# Antibody variants against 3-dehydroquinate dehydratase 1

Target, 3-dehydroquinate dehydratase 1: MSNIIIVINGPNLNMLGKREPGIYGGKTLKDIENDCVNAGADLGFSVEFRQSNHEGVLVDWLHEAGERAAGVVINPGAYSHTSIALHDAIRAISTPVVEVHISNIHAREEFRHKSMVSPAAKGMICGFGPYGYVMALHALKNITA

Starting antibody Fv: VH: QVQLQESGPGLVKPSETLSLTCTVSGFFISNYSFHWVRQAPGKGLEWLGVIYYYGDTYYNTPFTSRLTISVDTSKNQFSLKLSSVTAADTAVYYCARQDKSTILHWGQGTLVTVSS VL: EIVLTQSPDFQSVTPKEKVTITCRASQSVYYSLHWYQQKPDQSPKLLIKHADQLLSGIPSRFSGSGSGTDFTLTINSLEAEDAATYYCQQGFDYPLTFGQGTKLEIK

Folding the sequences together gives this model.
């Protein structure tokens, strides 16, 4: 019955458009939020778009999504590579979770090649820039149909 | 049956360290995240901080230099230490367990008075 | 820091009246807004989570509504045992914060 999608963004994503534009492009997180809200509306979703640098907040938002959301799109930032807490939070909920990375993490430093999050997630999208978020919304539409 | 009980000295002298323990029963402490919340006499509730089941802590901004929250899993206890206390730290202190994303189970609270 | 402002601060009410308490957040907390009841000399008790989800065992005269920045707790037919202080609390971001409280007294 829920049509809510919670889009969760991890550390440093509040700096998009300012840092490393060669890797991440010039879009800000607000630009991506607008893209997600508009694409979500076309898909029949109500999108909530959130960002935190705090692992505990991200964990709590995943638990909240398990109680009230139809799906989650998560860009965990650096926590993708280190956070057992996010992994365990995703496994603790039945809500489908799609992991997103703006860059192709497999074309970057070796320590970015592994995601703790992706084994618990429904799937992962990386390397398509900000459009990866919109792709994840479409994936959730198909999963929740 | 989930139960939380605060314990510690009711009187602490200014400039000393306030130390409280929350003893839990009916569940294993290592599976949950815990909060400390306080309430000065006649005042509202003030969130102090949280310790997550995986060990990380987050503290309210005014307390970041003075507050330590820790867990002793062998005793099924977690604790609060607040250093350099003043009369402004006089309050009822509550420990509480987080259930999913909300603070659900509360201890009975313990009054700590900071006075010389 | 997200500031929660409750209204009113205090209300003296007659049994069986409808009571409305509001909570306004300084920025959107989406649905991460919870309501607690605290009776004299007792610990807080969670009534409503996620703006509108009534906890098991809480009387159906309690209800919550709202999202974003504006939230309401409603008590449809006040009973004497409802004399208490009521707090909203946002769980959206650190630091977690409470409203200043609304004290209800029964005439």
């Amino acid at each position: 019955m829920s049509n809510i999608i919670i889009v969760i963004n991890g550390p440093n994503l509040n700096m998009l458009g300012k840092r490393e534009p060669g890797i991440y492009g010039g879009k800000t997180l607000k630009d991506i939020e607008n893209d997600c809200v508009n694409a979500g509306a076309d898909l029949g979703f109500s999108v909530e778009f959130r960002q935190s640098n705090h692992e505990g907040v991200l964990v709590d938002w995943l638990h909240e999504a398990g109680e009230r959301a139809a799906g989650v799109v998560i860009n965990p930032g650096a926590y993708s590579h280190t956070s057992i807490a996010l992994h365990d939070a995703i496994r603790a909920i039945s809500t489908p979770v799609v992991e997103v990375h703006i860059s192709n993490i497999h074309a970057r430093e070796e320590f970015r090649h592994k995601s703790m999050v992706s084994p618990a997630a429904k799937g992962m999208i990386c390397g398509f820039g900000p459009y990866g978020y919109v792709m994840a919304l479409h994936a959730l539409k198909n999963i929740t149909a | 049956q989930v139960q939380l009980q605060e314990s510690g000295p009711g009187l602490v002298k200014p400039s000393e360290t306030l130390s409280l323990t929350c003893t839990v029963s009916g569940f294993f402490i290592s599976n949950y995240s815990f909060h400390w919340v306080r309430q000065a006499p006649g005042k509202g509730l003030e969130w102090l901080g949280v310790i997550y089941y995986y060990g990380d802590t987050y503290y309210n901004t005014p307390f970041t230099s003075r507050l330590t929250i820790s867990v002793d899993t062998s005793k099924n206890q977690f604790s609060l230490k607040l250093s350099s206390v003043t009369a402004a730290d006089t309050a009822v202190y509550y420990c509480a367990r987080q259930d999913k994303s909300t603070i659900l189970h509360w201890g009975q609270g313990t009054l700590v008075t900071v006075s010389s | 820091e997200i500031v929660l402002t409750q209204s009113p601060d205090f209300q003296s009410v007659t049994p069986k009246e409808k009571v409305t308490i509001t909570c306004r957040a300084s920025q959107s907390v989406y649905y991460s807004l919870h309501w607690y009841q605290q009776k004299p000399d007792q610990s807080p008790k969670l009534l409503i989570k996620h703006a509108d989800q009534l906890l098991s065992g809480i009387p159906s005269r309690f209800s919550g509504s709202g999202s974003g920045t504006d939230f309401t707790l409603t008590i449809n037919s006040l009973e004497a045992e409802d004399a208490a202080t009521y707090y909203c609390q946002q769980g959206f971001d650190y630091p977690l914060t409470f409203g200043q409280g609304t004290k209800l007294e029964i005439k």

All structures and effects on binding here are a prediction model's plausible guesses, not measurements.

## H:p.Tyr58Thr

Threonine replaces H:Tyr58 in CDR-H2 (H: and L: mark the antibody's heavy and light chains, each numbered sequentially). The tyrosine rests on target Gly56 and hydrogen-bonds to its backbone.

The predicted interaction suffers badly, and the starting design remains the incumbent. No reliable pose emerges, probably because threonine is too short to reach that backbone.

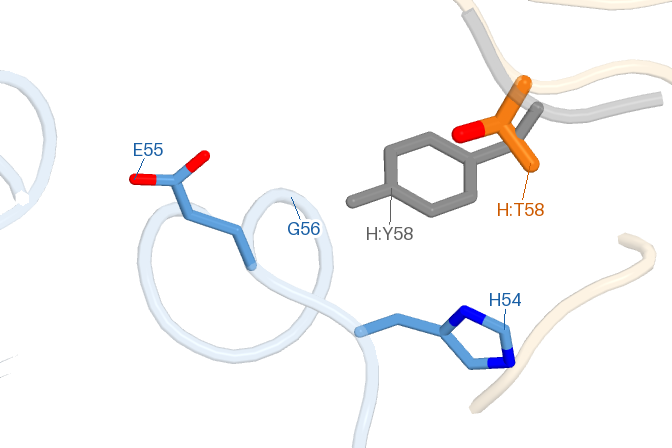
H:p.Tyr58Thr near target His54, Glu55 and Gly56, with the old side chain gray, the new one orange and the target blue. Here and below, any dashes link polar atoms that lie close in one sampled model; some don't hold up in repeat predictions, and the text doesn't count them.

## L:p.Tyr31Trp

In CDR-L1, tryptophan replaces a tyrosine that lies against target Arg68.

Predicted binding goes sharply downward, and the incumbent stays. The placement of the antibody becomes uncertain, so we can only suspect that the larger ring does not fit.

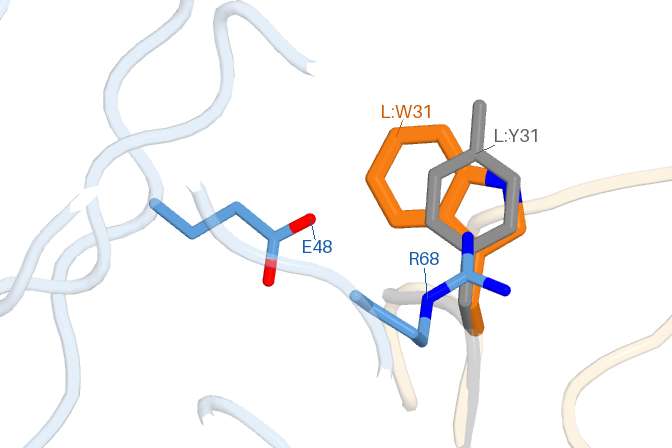
L:p.Tyr31Trp beside target Glu48 and Arg68.

## H:p.Ser101Phe

H:Ser101 in CDR-H3 becomes phenylalanine. The serine sits against target His63 and Glu64 and hydrogen-bonds to Glu67, all helical residues.

The computed verdict is a large loss, and the replacement is dropped. There is no trustworthy pose, but a bulky ring would plausibly crowd the helix, and it has no hydroxyl to offer.

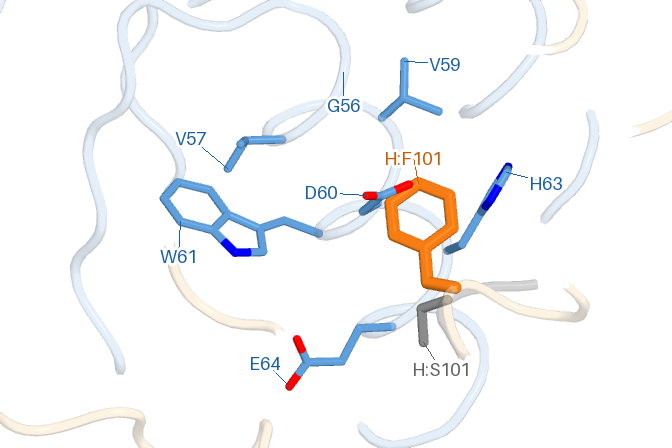
H:p.Ser101Phe laid onto the earlier design's pose, near target Asp60, His63 and Glu64.

## H:p.Ser101His

Histidine now replaces the same serine, with its contacts to target His63, Glu64 and Glu67.

The modelled interaction suffers greatly, leaving the incumbent in place. Again the complex cannot be placed with confidence. Since a polar ring fails as a nonpolar one does, size is the likelier problem.

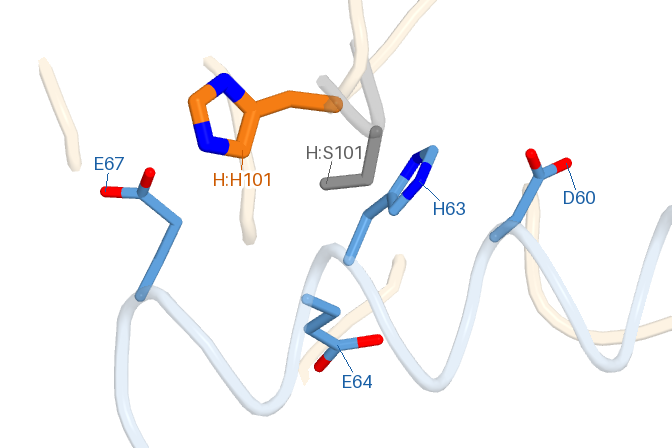
H:p.Ser101His with target Asp60, His63, Glu64 and Glu67.

## L:p.His50Arg

Arginine replaces L:His50 in CDR-L2, which nestles among target Glu64, Glu67 and Arg68 and hydrogen-bonds to Glu67.

Expected binding falls steeply, so histidine stays. No dependable pose is found. The glutamates might attract arginine, but its length may be awkward here, and its charge could end up beside target Arg68.

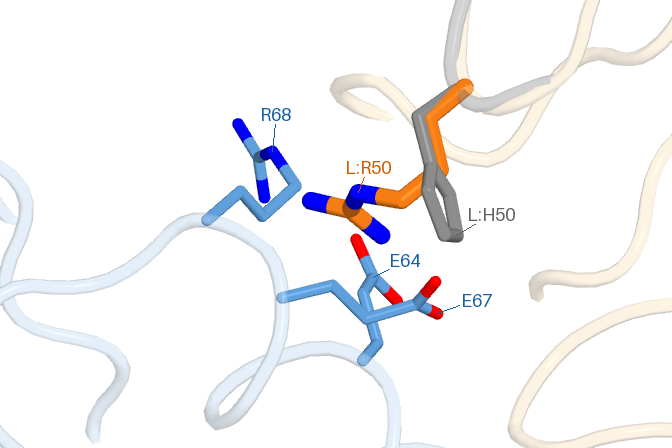
L:p.His50Arg superposed on the earlier design's pose, with target Glu64, Glu67 and Arg68.

## H:p.Tyr52Leu

H:Tyr52 in CDR-H2 becomes leucine. The tyrosine covers target Gly56 and Asp60 and hydrogen-bonds to the aspartate.

The prediction is a heavy loss, and the variant is set aside. Its binding mode is unresolved, though leucine presumably replaces neither the flat ring nor the hydrogen bond.

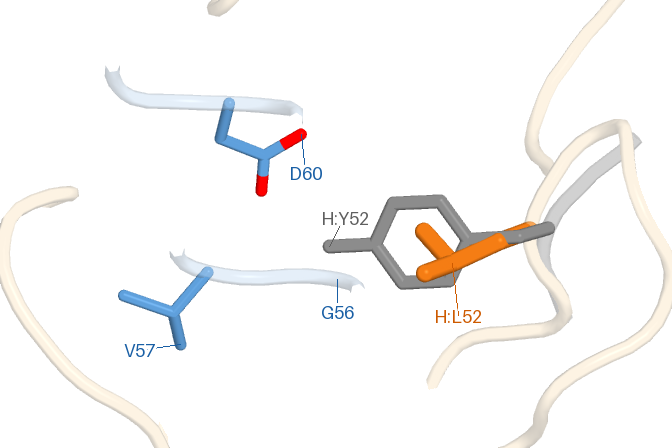
H:p.Tyr52Leu laid onto the earlier design's pose, beside target Gly56, Val57 and Asp60.

## L:p.Tyr94Ile

In CDR-L3, isoleucine replaces a tyrosine that touches target His54, Gly56 and Val57.

The predicted interaction benefits, and this variant becomes the incumbent. L:Ile94 keeps contact with target His54 and Val57 but leaves Gly56. Elsewhere, H:Tyr53 gains a hydrogen bond to the backbone of target Ala85, while H:Tyr54 comes off target Val59. A compact aliphatic side chain may suit the valine and let the heavy chain settle differently.

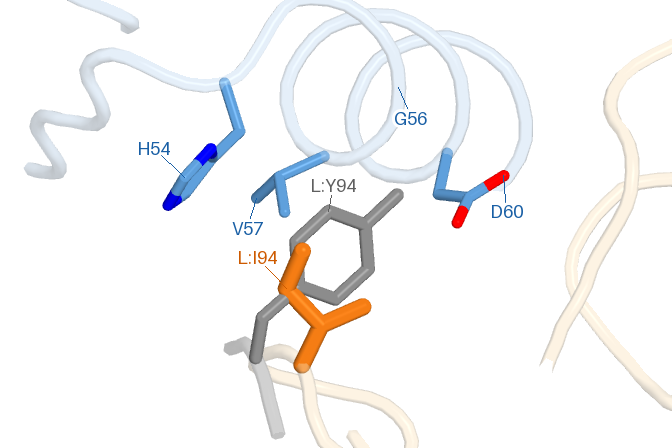
L:p.Tyr94Ile with target His54, Gly56, Val57 and Asp60.

## L:p.Tyr31Trp, with L:Ile94 present

On this background, tryptophan again replaces L:Tyr31, which still leans on target Arg68.

Computed binding drops far below the incumbent's, and the replacement is discarded. The pose is once more uncertain, suggesting that the change in CDR-L3 makes no extra room here.

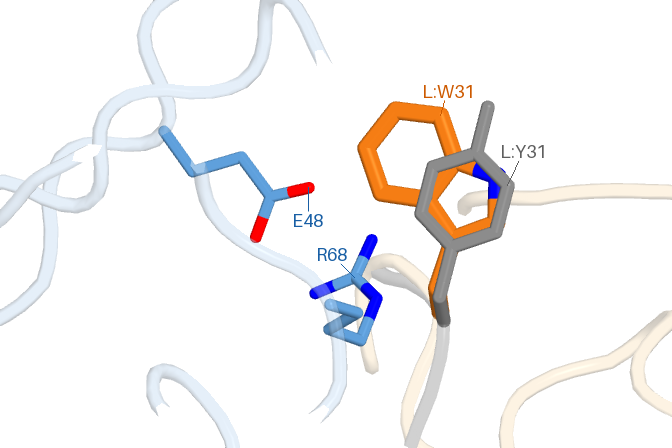
L:p.Tyr31Trp near target Glu48 and Arg68.

## H:p.Gln98Tyr

Tyrosine replaces H:Gln98 in CDR-H3, a hydrogen-bond partner of target Asp60.

The modelled result is a large loss, so glutamine is kept. Without a credible pose the cause is conjecture, but a rigid ring probably cannot reach the aspartate as the slimmer, flexible glutamine does.

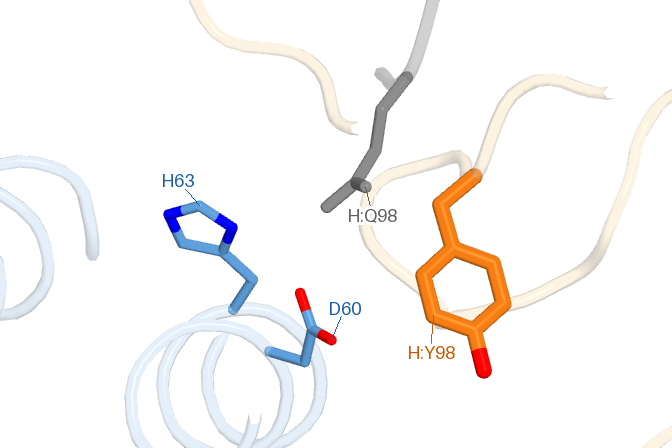
H:p.Gln98Tyr beside target Asp60 and His63.

## L:p.Leu96Arg

L:Leu96 in CDR-L3, which has no consistent contact with the target, becomes arginine.

The predicted interaction benefits greatly, and the new incumbent carries both L:Ile94 and L:Arg96. The arginine forms a salt bridge with target Asp60, while L:Ile94 loses contact with target His54. The gain probably comes from arginine's reach, which brings a positive charge to a carboxylate otherwise met by neutral partners.

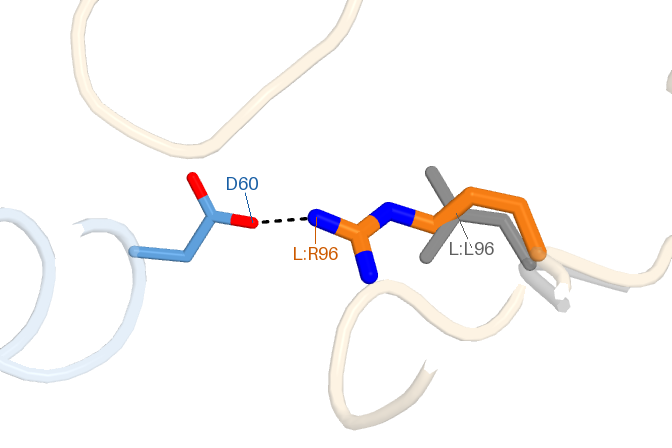
L:p.Leu96Arg with target Asp60.

## H:p.Tyr53Pro

Proline replaces H:Tyr53 in CDR-H2, which lies on target Val59 and hydrogen-bonds to the backbone of target Ala85.

Expected binding moves downward, and the incumbent holds. Proline makes no lasting contact. Its neighbour H:Tyr54 gains a hydrogen bond to target Asp88 but gives up its packing against target Glu55 and its bond to the Gly56 backbone. The loop seems to rearrange without recovering what it loses.

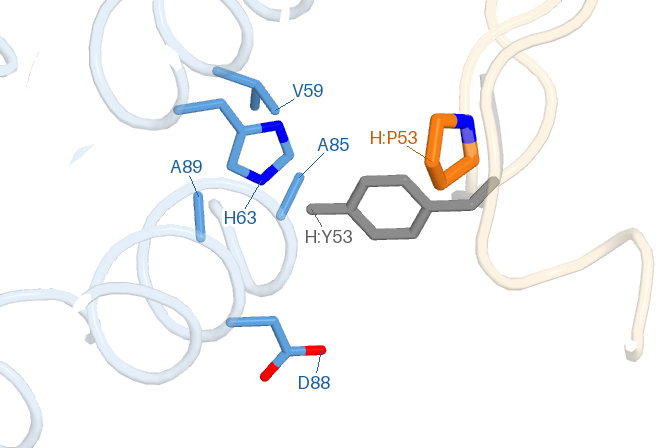
H:p.Tyr53Pro near target Val59, Ala85 and Asp88.

## H:p.Tyr58Thr, with L:Ile94 and L:Arg96 present

Threonine again replaces H:Tyr58, which now touches target His54 as well as Gly56 and still bonds to the glycine's backbone.

The computed verdict is a large loss, and tyrosine stays. This time there is a pose to inspect, and threonine makes no steady contact in it. That supports the idea that this position needs reach, even with the salt bridge present.

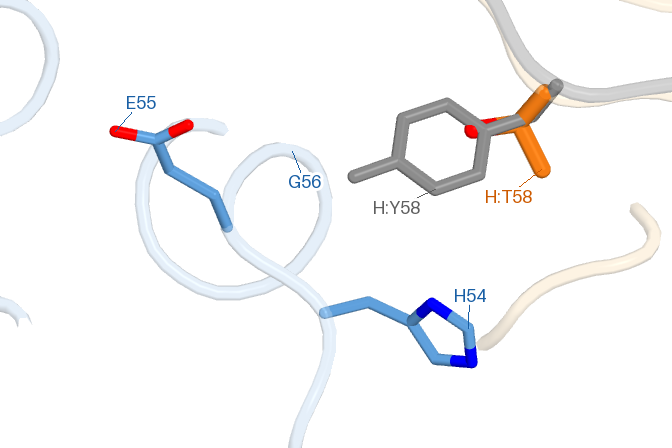
H:p.Tyr58Thr beside target His54, Glu55 and Gly56.

## L:p.Tyr31Gly

Glycine replaces L:Tyr31, removing the ring that rests on target Arg68.

The modelled interaction benefits, and L:Gly31 joins the incumbent. Glycine only grazes target Glu48, Glu64 and Arg68, but L:Gln53 in CDR-L2 gains a hydrogen bond to the backbone of target Glu67. Taken with the tryptophan results, this suggests that bulk here hinders the light chain's approach.

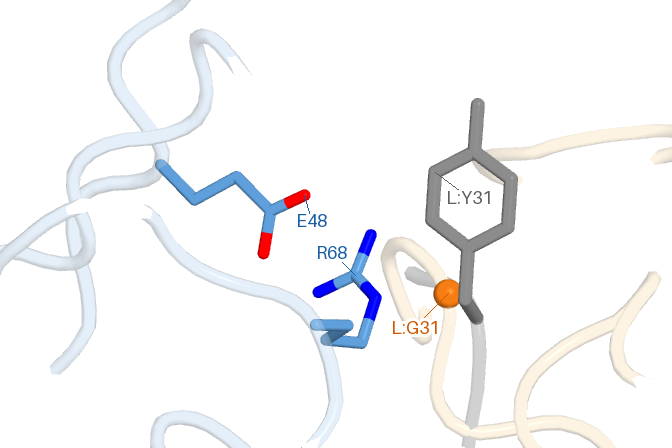
L:p.Tyr31Gly with target Glu48 and Arg68.

## H:p.Leu104Lys

H:Leu104 in CDR-H3, which has no consistent contact with the target, becomes lysine.

Predicted binding stays about level, and the incumbent is retained. Lysine does not engage the target either. Even opposite an acidic surface, a positive charge apparently needs a partner within reach.

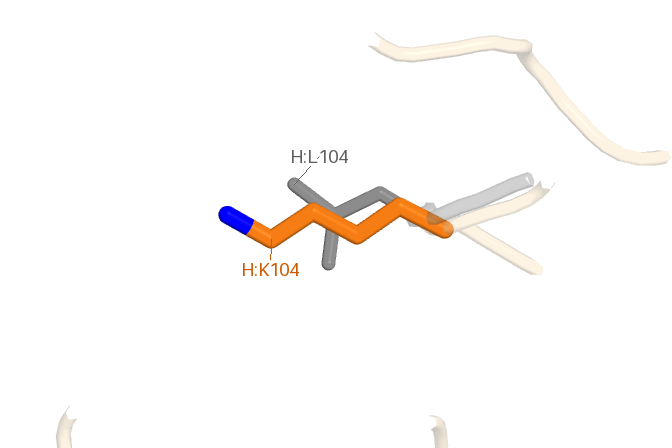
H:p.Leu104Lys, with no target residue close enough to draw.

## L:p.Tyr30Val

Valine replaces L:Tyr30 in CDR-L1. The tyrosine lies along a target strand, touching Glu48 and Arg50 and hydrogen-bonding to the backbone of Phe49.

The prediction is a severe loss, and the variant is dropped. Valine retains only the contact with target Glu48. It likely lacks the length to cover the strand, and its side chain cannot form the hydrogen bond.

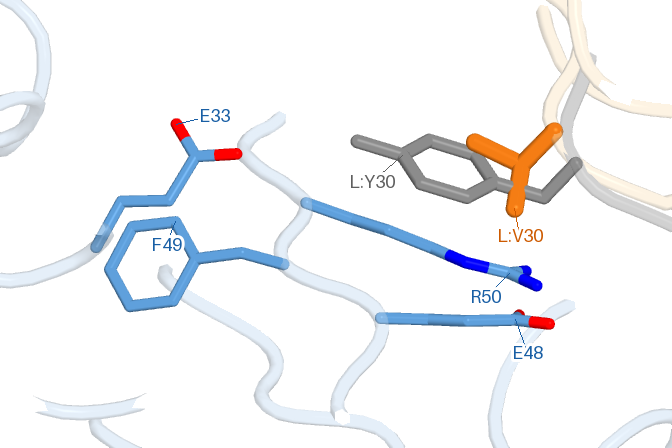
L:p.Tyr30Val near target Glu33, Glu48, Phe49 and Arg50.

## L:p.Arg96Leu

L:Arg96, the salt-bridge partner of target Asp60, returns to leucine.

The predicted interaction suffers greatly, so arginine stays. Leucine has no stable contact with the target, and although L:Ile94 regains target His54, that evidently does not compensate. The reversal strengthens the case that the salt bridge explains arginine's advantage.

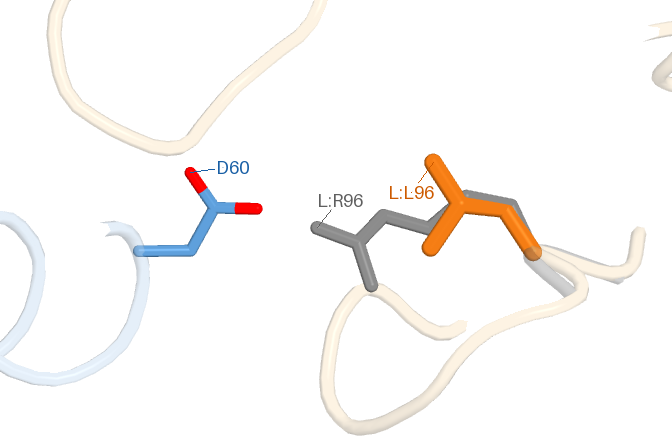
L:p.Arg96Leu beside target Asp60.

## L:p.Tyr31Gly/p.Tyr94Ile/p.Leu96Arg

The best design overall carries these three light-chain replacements. Its predicted binding is far better than that of the start, and its interface is modelled with confidence.

Its sequence: VH: QVQLQESGPGLVKPSETLSLTCTVSGFFISNYSFHWVRQAPGKGLEWLGVIYYYGDTYYNTPFTSRLTISVDTSKNQFSLKLSSVTAADTAVYYCARQDKSTILHWGQGTLVTVSS VL: EIVLTQSPDFQSVTPKEKVTITCRASQSVYGSLHWYQQKPDQSPKLLIKHADQLLSGIPSRFSGSGSGTDFTLTINSLEAEDAATYYCQQGFDIPRTFGQGTKLEIK

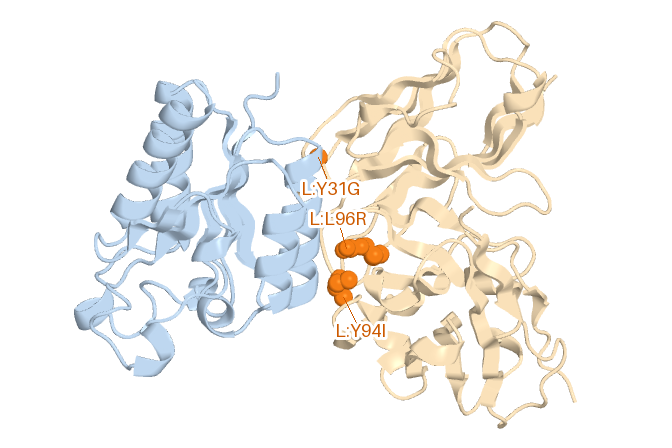
The whole final complex, with the target pale blue, the antibody pale orange and the side chains that differ from the start as orange spheres.

## What this target wants from a binder

The predictions favor well-placed polar partners for the target's acidic helical face. Target Asp60 takes a salt bridge from L:Arg96 and hydrogen bonds from H:Tyr52 and H:Gln98. Around target His63, Glu64 and Glu67, they favor a small residue like H:Ser101 and a compact polar ring like L:His50. L:Ser32 and L:Lys49 also engage these glutamates, and L:Phe92 covers target Arg50 and Trp61, though no variant tests those positions.

Tyrosine is favored where it combines packing with a hydrogen bond to the target's backbone: H:Tyr58 at Gly56, H:Tyr53 at Ala85 and L:Tyr30 at Phe49. At two positions where tyrosine only packs, smaller residues do better, namely L:Ile94 against target Val57 and L:Gly31 near target Arg68.

The predictions argue against large rings at H:98, H:101 and L:31, arginine at L:50, and shorter substitutes for the hydrogen-bonding tyrosines. Added positive charge is expected to help only where it both fits and reaches a carboxylate.